A binder to this site on the DUF1801 domain-containing protein from Rhodobacterales had to accommodate a large aromatic side chain in largely polar surroundings. A tryptophan sat in a loop beside strands rich in arginine, while neighbouring loops offered histidine, threonine and backbone groups as hydrogen-bond partners. All structures were computed rather than measured, as was the judgement of whether a change helped, harmed or preserved binding.

Target sequence: MRTLIKSVAQADPTIGSVREERAWGQPSFRTPHKGIGTAVRLGRSKSGIPHLYVHCQTTLIADFRAKWGDDFAYDGNRGLAVTDPNDPRIADFIHSVLSYRLR

Starting binder, a 120-residue nanobody (VHH): QVQLQESGGGLVQAGGSLRLSCAASGSIDSIGAMGWYRQAPGKEREFVAGILDEDFTIYADSVKGRFTISRDNDTVYLQMNSLKPEDTAVYYCAAQLRDNLDLSDEYLYWGQGTQVTVSS

Co-folded model of the target and the binder:
């Protein structure tokens, strides 16, 4: 997952890179420049399923759910379950996070 | 503009329980997430538990099943059960503003800390 997040950033010159840090015990990746995107965190649900987490006050989960519905599982307005990290829609979600403030 | 004050620390025998409290004051309407970190002597501060809203809690693996975080408005609690000597540390309350979309640890507000000592 780290490799995918970094490659998504590198593939878009407007994003370029990510800063890896810790947020509430979770690995977190954000754009170094605040005006570009927001942070995505790596975590697991209570049942141990890998998730991508974002701040619940963003529209990121709601927008993704509006496009893809029940093709994915969600944790409120903050979590996207990742059962297939090779699904290109996962990379698209990460790109939406890292470009969030450009929209 | 946010102040945090921990209470409820103390000395307890292994297998015992403590309940920590942390009261926030100041610009409390702006607080989003709250939680607990701890620091043992000679070690780096480590995450213990966080509550980002009523339905979203995060626990360090070392405390899962033994500790429970809860929140009532501007006060966060940590119920610590089945305490071990390894839990001995200064426990710090932490808070994050609601509008900090990045949730980075470098933007946390910190309390003064409360000592928890677990004797064997």
């Amino acid at each position: 997952m780290r490799t995918l997040i970094k490659s998504v950033a590198q593939a878009d010159p407007t994003i370029g890179s990510v800063r890896e840090e810790r947020a509430w015990g979770q690995p977190s990746f954000r754009t170094p420049h605040k005006g570009i995107g927001t942070a995505v965190r790596l975590g697991r649900s209570k049942s141990g399923i890998p998730h991508l987490y974002v701040h619940c006050q963003t529209t990121l989960i709601a927008d993704f759910r509006a496009k893809w519905g029940d093709d994915f599982a969600y944790d409120g307005n903050r979590g996207l379950a990742v059962t297939d990290p090779n699904d290109p829609r996962i990379a698209d979600f990460i790109h939406s996070v890292l470009s969030y403030r450009l929209r | 503009q946010v102040q945090l004050q921990e209470s409820g620390g103390g000395l307890v025998q292994a297998g015992g329980s403590l309940r920590l409290s942390c009261a926030a004051s100041g610009s409390i309407d702006s607080i989003g997430a709250m939680g607990w970190y701890r620091q043992a002597p000679g070690k780096e501060r480590e995450f213990v538990a966080g509550i980002l809203d009523e339905d979203f809690t995060i626990y360090a693996d070392s405390v899962k099943g033994r500790f429970t975080i809860s929140r009532d408005n501007d006060t966060v609690y940590l119920q610590m059960n089945s305490l071990k000597p390894e839990d001995t540390a200064v426990y710090y309350c932490a808070a994050q503003l609601r509008d900090n979309l990045d949730l980075s640890d470098e933007y946390l507000y910190w309390g003064q800390g409360t000592q928890v000592t677990v004797s064997s």

Residues were numbered sequentially along each chain, not by an antibody scheme. In the starting model, target Trp24 was surrounded by binder Ala33 (CDR1), Tyr37 and Phe47 (framework), Leu52 (CDR2), and Ala94, Gln96, Leu103 and Leu108 (CDR3). Binder Asp53 formed a salt bridge with target Arg78, and binder Glu106 paired with target Arg19 and Arg30. Each mutant was built on the best design so far and compared with it, and changes were carried forward only where stated.

Applied to the starting binder, F56Y was predicted to be beneficial for binding the target. In CDR2, Phe56 had rested against target Tyr53 and Arg78. Tyrosine preserved both contacts and added a hydrogen bond to target Gln26, although binder Leu101 lost touch with target Thr58. The hydroxyl probably helped by finding a polar partner without sacrificing aromatic packing. The change was carried forward.

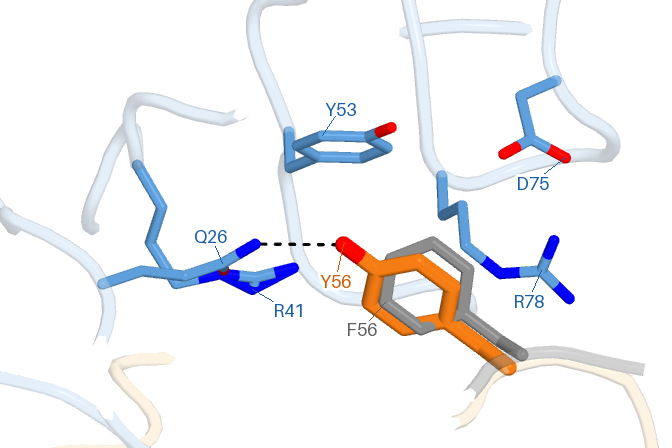
F56Y beside target Gln26, Tyr53 and Arg78, with the old side chain gray, the new one orange and target residues blue, as in all close-ups. Each close-up shows one of several predicted models, with close polar atoms joined by dashes; some don't hold up in repeat predictions, and the text doesn't count them.

When G32Y+L52I was applied, binding was expected to weaken. Gly32 in CDR1 had lacked a steady partner, whereas tyrosine reached target His55 and Cys56. Ile52, like leucine, lay against target Trp24. Binder Asp55 gained a salt bridge to target Arg78 as binder Asp53 lost its own, and binder Asp102 lost its hydrogen bond to target Thr38. Such losses may have outweighed the new contacts.

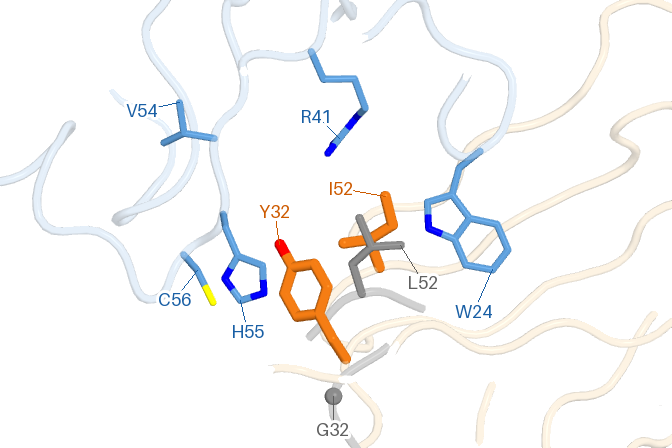
G32Y+L52I near target Trp24, His55 and Cys56.

With R98L+L103T, predicted binding weakened. Both changes lay in CDR3. Leu98 retained the backbone hydrogen bond to target His55 and added contact with target Gln57. Leu103 had touched target Trp24, Arg41 and His55, of which the smaller threonine kept only Arg41, while gaining a backbone hydrogen bond to target Ser28. Reduced nonpolar contact was one possible cost.

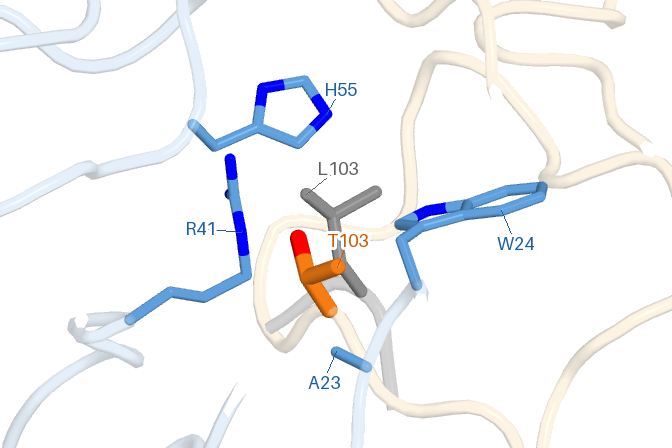
L103T among target Ala23, Trp24, Arg41 and His55.

Modelling R98L alone suggested much poorer binding to the target. Binder Arg98 had bonded to target His55 through the backbone, but the mutant could not be placed reliably, leaving no contacts to explain the drop. Since the preceding pair had fared less badly, the effect of Leu98 appeared to depend on the residue at position 103.

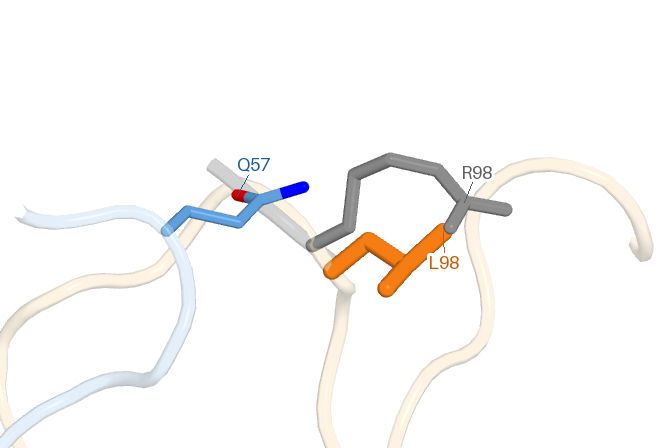
R98L beside target Gln57.

With R98K, the computed hold of the binder on the target was about the same. Lysine retained both the positive charge and the backbone hydrogen bond to target His55. The guanidinium group of arginine therefore seemed dispensable, but the exchange offered no clear gain and was not kept.

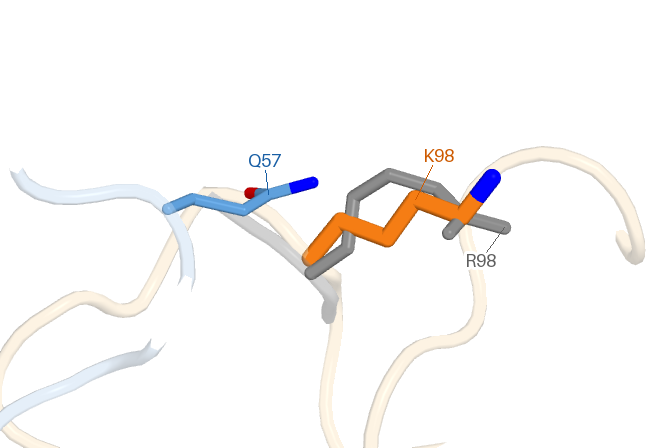
R98K beside target Gln57.

The complex with the L52I+Q96D+L103G mutant was predicted to be far less tight than that with the best design so far. Ile52 still met target Trp24, but the shorter Asp96 lost the hydrogen bond and nearly all the packing that glutamine had made with that residue. Gly103 gave up the contacts of leucine and only grazed target Ala23. Withdrawing two side chains from the tryptophan, while placing a charge nearby, plausibly caused the decline.

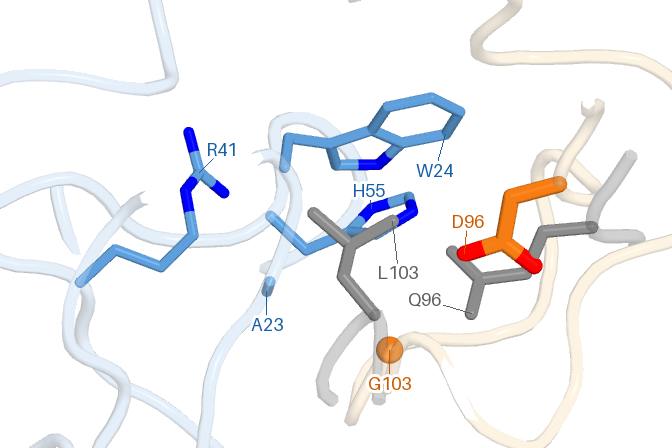
Q96D+L103G near target Ala23, Trp24, Arg41 and His55.

Applied to the best design so far, L52I+R98L+L103T was predicted to be roughly neutral for binding. Ile52 stayed on target Trp24 and Leu98 reached target Gln57, while Thr103 made only glancing contacts. Binder Asp55 paired with target Arg78 and binder Tyr56 bonded to the backbone of target Arg44, perhaps offsetting lost hydrogen bonds to target Thr38. Adding L52I thus appeared to make up the deficit of R98L+L103T, but the mutant was not kept.

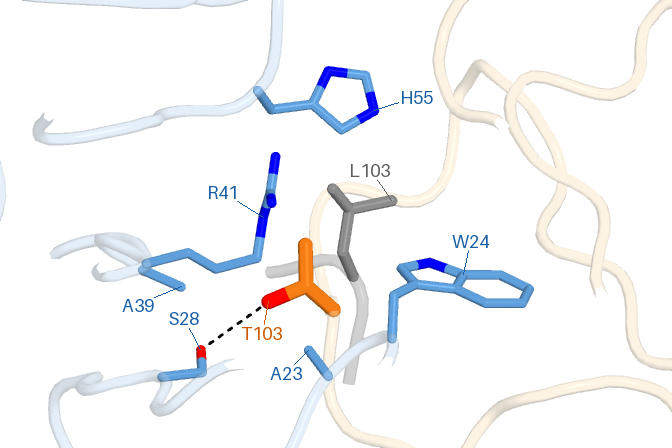
L103T near target Ala23, Ser28, Ala39 and Arg41.

When Y56F+L103G was applied, binding was expected to weaken sharply. The binder shifted on the target, and neither new residue held a steady contact. Binder Ala94 and Gln96 also lost interactions with target Trp24. Removing the CDR2 hydroxyl and the CDR3 leucine side chain together may have left too little to fix the original orientation.

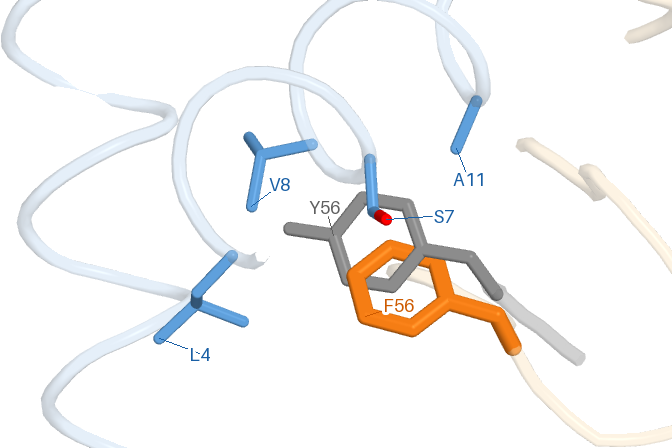
Y56F, with the old binder laid onto the new pose, near target Leu4, Ser7, Val8 and Ala11.

With G32Y+L52I+L103T, predicted binding improved. Tyr32 lay against target His55 and Cys56, Ile52 against target Trp24, and Thr103 against target Arg41, with a backbone hydrogen bond to target Ser28. The links from binder Asp55 to target Arg78 and from binder Tyr56 to target Arg44 appeared again, as in every earlier mutant bearing Ile52.

Because G32Y+L52I had been unfavorable, L103T made the difference in this background. The smaller residue may have let the loops accommodate Tyr32 without the losses previously seen at binder Asp53 and Asp102. All three changes were carried forward.

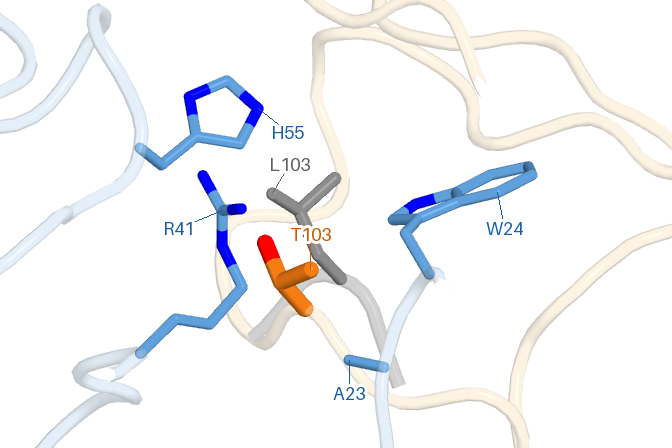
L103T beside target Ala23, Trp24, Arg41 and His55.

Modelling R98L+N100M suggested better binding to the target. Leu98 made the same contacts with target His55 and Gln57 as arginine had in this background. Met100, also in CDR3, lost the backbone hydrogen bond of asparagine to target His55 and merely brushed that residue and target Lys34. These contacts did not explain the gain, and neither change could be credited alone. Both were carried forward, even though R98L by itself had been very costly in an earlier background.

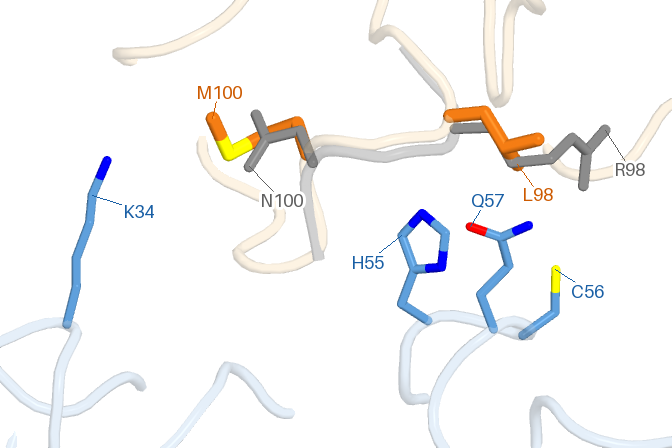
R98L+N100M near target Lys34, His55, Cys56 and Gln57.

With I58L, the modelled hold on the target was essentially unchanged. Either isomer at this CDR2 position rested against target Gln26, suggesting that the position of the side-chain branch mattered little. Ile58 was retained.

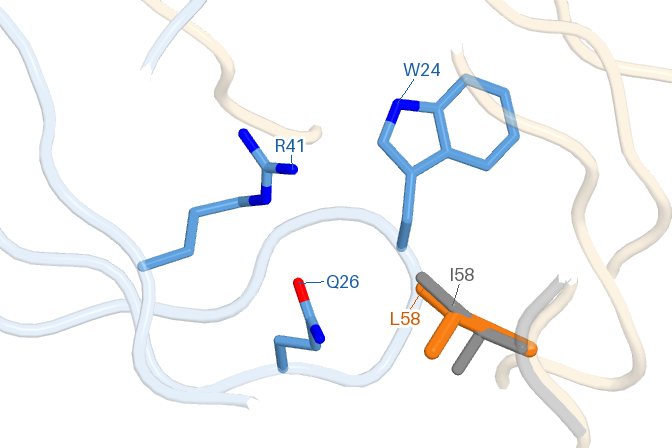
I58L near target Trp24, Gln26 and Arg41.

The D55E+L101Y mutant was predicted to bind far less tightly than the best design so far. Glu55 in CDR2 preserved the salt bridge to target Arg78. In CDR3, Leu101 had touched target His55 and made a backbone hydrogen bond to target Thr38, whereas tyrosine instead engaged the target stretch from Arg30 to Lys34. Binder Leu98 lost its bond to target His55, and binder Asp102 parted from target Thr38 and Arg101. The large ring seemingly won its new contacts by disturbing the surrounding loop.

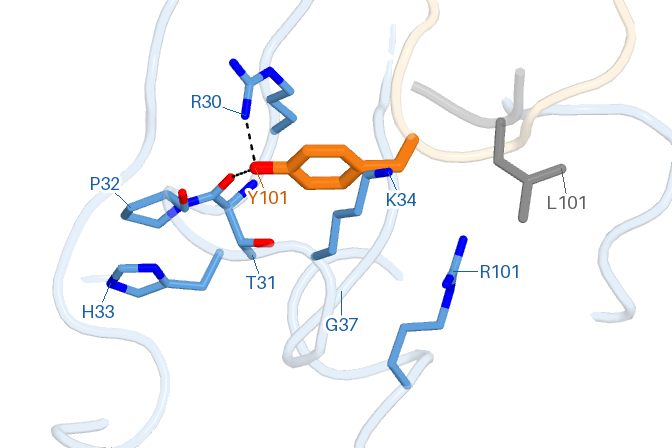
L101Y, with the old binder laid onto the new pose, near target Arg30, His33 and Lys34.

Applied to this binder, Y32I+G35S+D102R was predicted to be strongly detrimental to binding. The nanobody adopted a different pose, in which Ile32 met target Arg41 and Tyr53. Position 35 in CDR1, formerly just touching target Trp24, now hydrogen-bonded to target His55. Arg102 paired with target Asp75 but lay close to the positive target Arg78. Reversing the charge that had complemented target Arg101 could have disfavored the old pose, although that change was not tested alone.

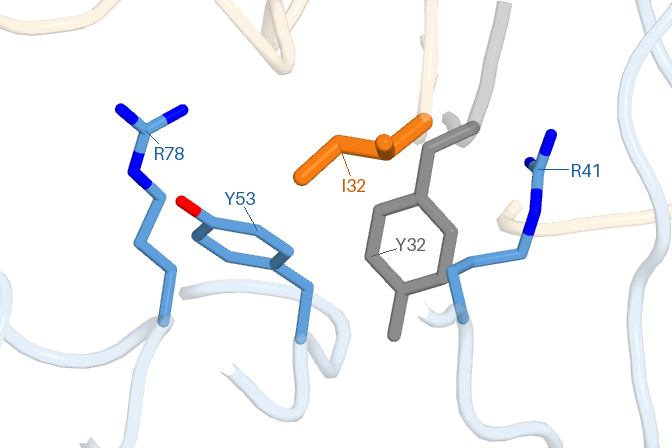
Y32I, with the old binder laid onto the new pose, near target Arg41, Tyr53 and Arg78.

When A33F+M100Y+S104Y was applied, binding was expected to weaken greatly. Phe33 still touched target Trp24, but binder Tyr37 and Ala94 no longer did, as though the larger side chain had crowded the pocket. In CDR3, Tyr100 found no lasting partner, and Tyr104 lost the hydrogen bond that serine had made to target Glu21. The added rings thus appeared to displace more useful contacts than they supplied.

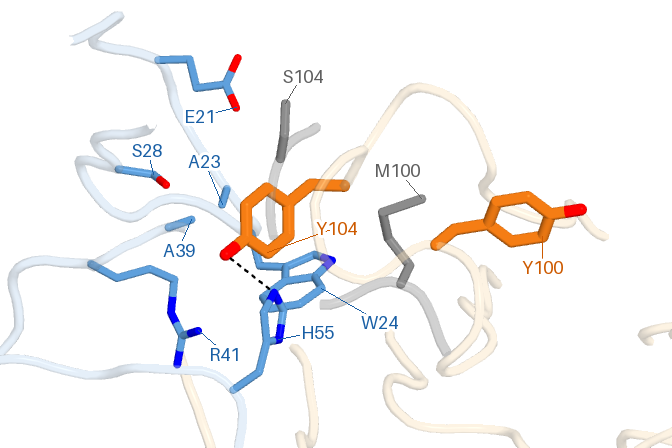
M100Y+S104Y near target Glu21, Ala23, Trp24 and His55.

With Y56H+L101P, computed binding weakened markedly. His56 remained against target Tyr53 and Arg78 but lacked the hydrogen bonds of the longer tyrosine to target Gln26 and Arg44. Pro101 kept contact with target His55 while losing the backbone bond to target Thr38. Proline has no amide hydrogen and restricts the backbone, either of which could have contributed. Packing survived at both positions, which pointed to the polar losses as the likely cause.

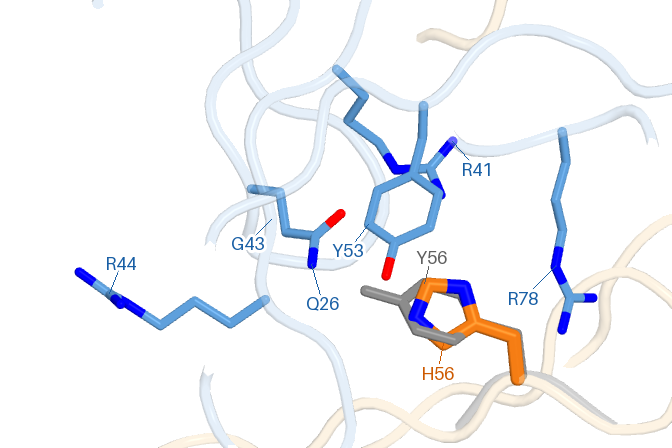
Y56H among target Gln26, Arg44, Tyr53 and Arg78.

Modelling G50F+L101D+D105S suggested far poorer binding. No reliable arrangement of the complex emerged, so only the former contacts offered clues. Gly50 in CDR2 had bordered target Trp24, where a phenyl ring might not fit, and Leu101 had presented a nonpolar surface to target His55. Asp105 had fastened CDR3 along target Arg22, Ala23 and Trp24, a role that the shorter serine might not fill.

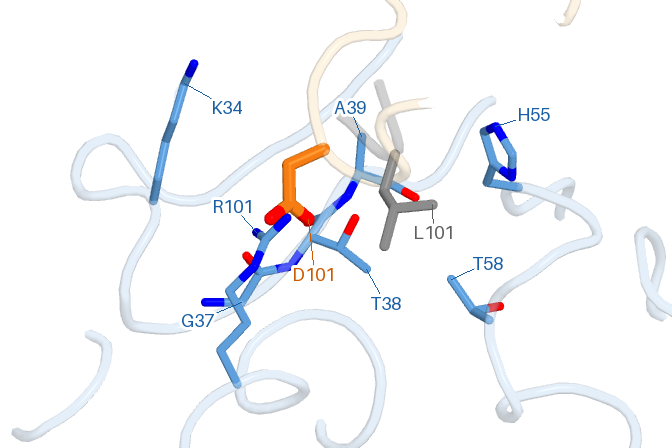
L101D, with the mutant laid onto the earlier design's pose, near target Thr38, His55 and Arg101.

With A95T+D102S+L108S, the predicted hold on the target loosened substantially. All three changes lay in CDR3. Thr95, like alanine, scarcely reached target Trp24, while Ser108 lost the contact that leucine had made there. Ser102 reproduced neither the hydrogen bond to target Thr38 nor the salt bridge to target Arg101, and binder Thr103 and Asp105 lost backbone bonds to the target strands. The mutant probably suffered from losing both nonpolar cover and polar anchoring.

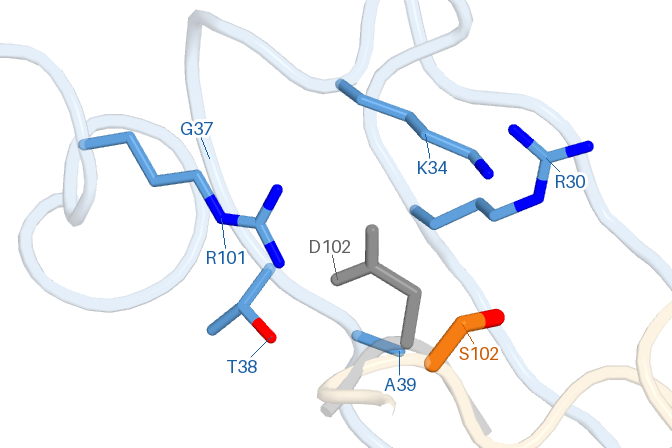
D102S near target Arg30, Thr38 and Arg101.

The complex with the Y56Q+T103N+D105T mutant was computed to be much less tight than that with the best design so far. Gln56 bonded to target Arg41 but kept only target Tyr53 among the former partners of tyrosine. Asn103 still bonded to target Ser28, while exchanging contact with target Arg41 for Ala23. Thr105 lost the hydrogen bonds to the backbone of target Arg22 and Trp24, and binder Glu106 parted from target Arg19. Polarity alone seemed insufficient without the original shapes and charge.

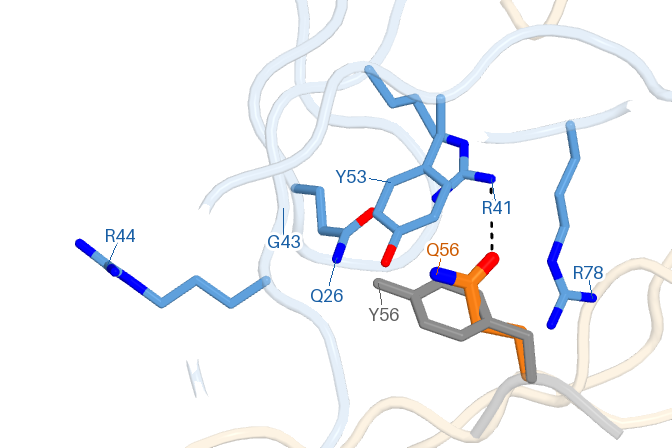
Y56Q among target Gln26, Arg41, Tyr53 and Arg78.

Applied to this binder, A95V+L101H was predicted to be detrimental to binding. Val95 remained at the margin of target Trp24. His101 stayed against target His55 and gained a hydrogen bond to target Gln57, but lost the backbone bond to target Thr38. Binder Glu106 and Tyr107 also lost their polar links to target Arg30, suggesting that CDR3 was less well seated.

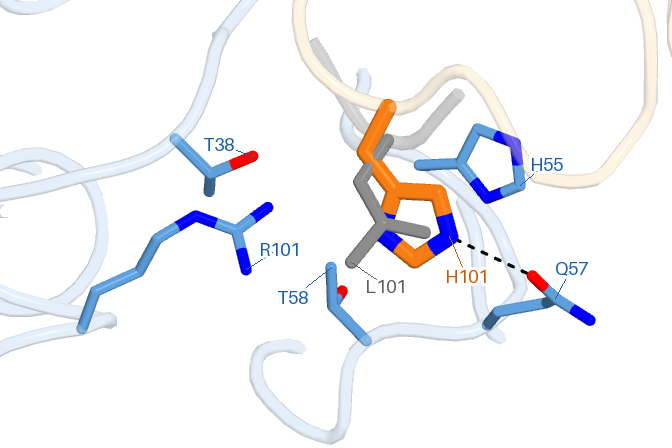
L101H near target Thr38, His55 and Gln57.

The best design overall carried G32Y+L52I+F56Y+R98L+N100M+L103T. It was predicted to bind far better than the starting nanobody, and its interface was modelled with confidence.

Final sequence: QVQLQESGGGLVQAGGSLRLSCAASGSIDSIYAMGWYRQAPGKEREFVAGIIDEDYTIYADSVKGRFTISRDNDTVYLQMNSLKPEDTAVYYCAAQLLDMLDTSDEYLYWGQGTQVTVSS

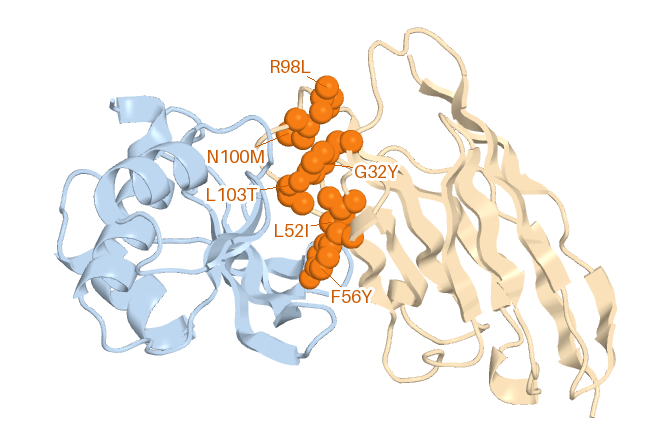
The whole final complex, with the target pale blue, the binder pale orange and side chains that differ from the start as orange spheres.

Taken together, the predictions favored a binder that enclosed target Trp24 with aromatic Tyr37 and Phe47, aliphatic Ile52 and Leu108, small Ala33 and Ala94, and hydrogen-bonding Gln96. Around this pocket they favored acidic side chains facing arginines: binder Asp53 and Asp55 at target Arg78, binder Asp102 at target Arg101, and binder Glu106 at target Arg19 and Arg30. Tyrosine suited binder position 56, where it combined ring packing with hydrogen bonds.

Binder Leu98, Leu101, Thr103 and Asp105 secured CDR3 through backbone hydrogen bonds. Some preferences were conditional, since binder Tyr32 and Ile52 brought a gain only with Thr103, and Leu98 only alongside Met100 in that background. The predictions disfavored mutants that crowded or stripped the tryptophan pocket, reduced binder position 103 to glycine, removed the acids at binder positions 102 and 105, or replaced binder Leu101, although all of these were tested in combination with other changes. New contacts were generally not favored when they came at the expense of the polar network holding CDR3 to the target.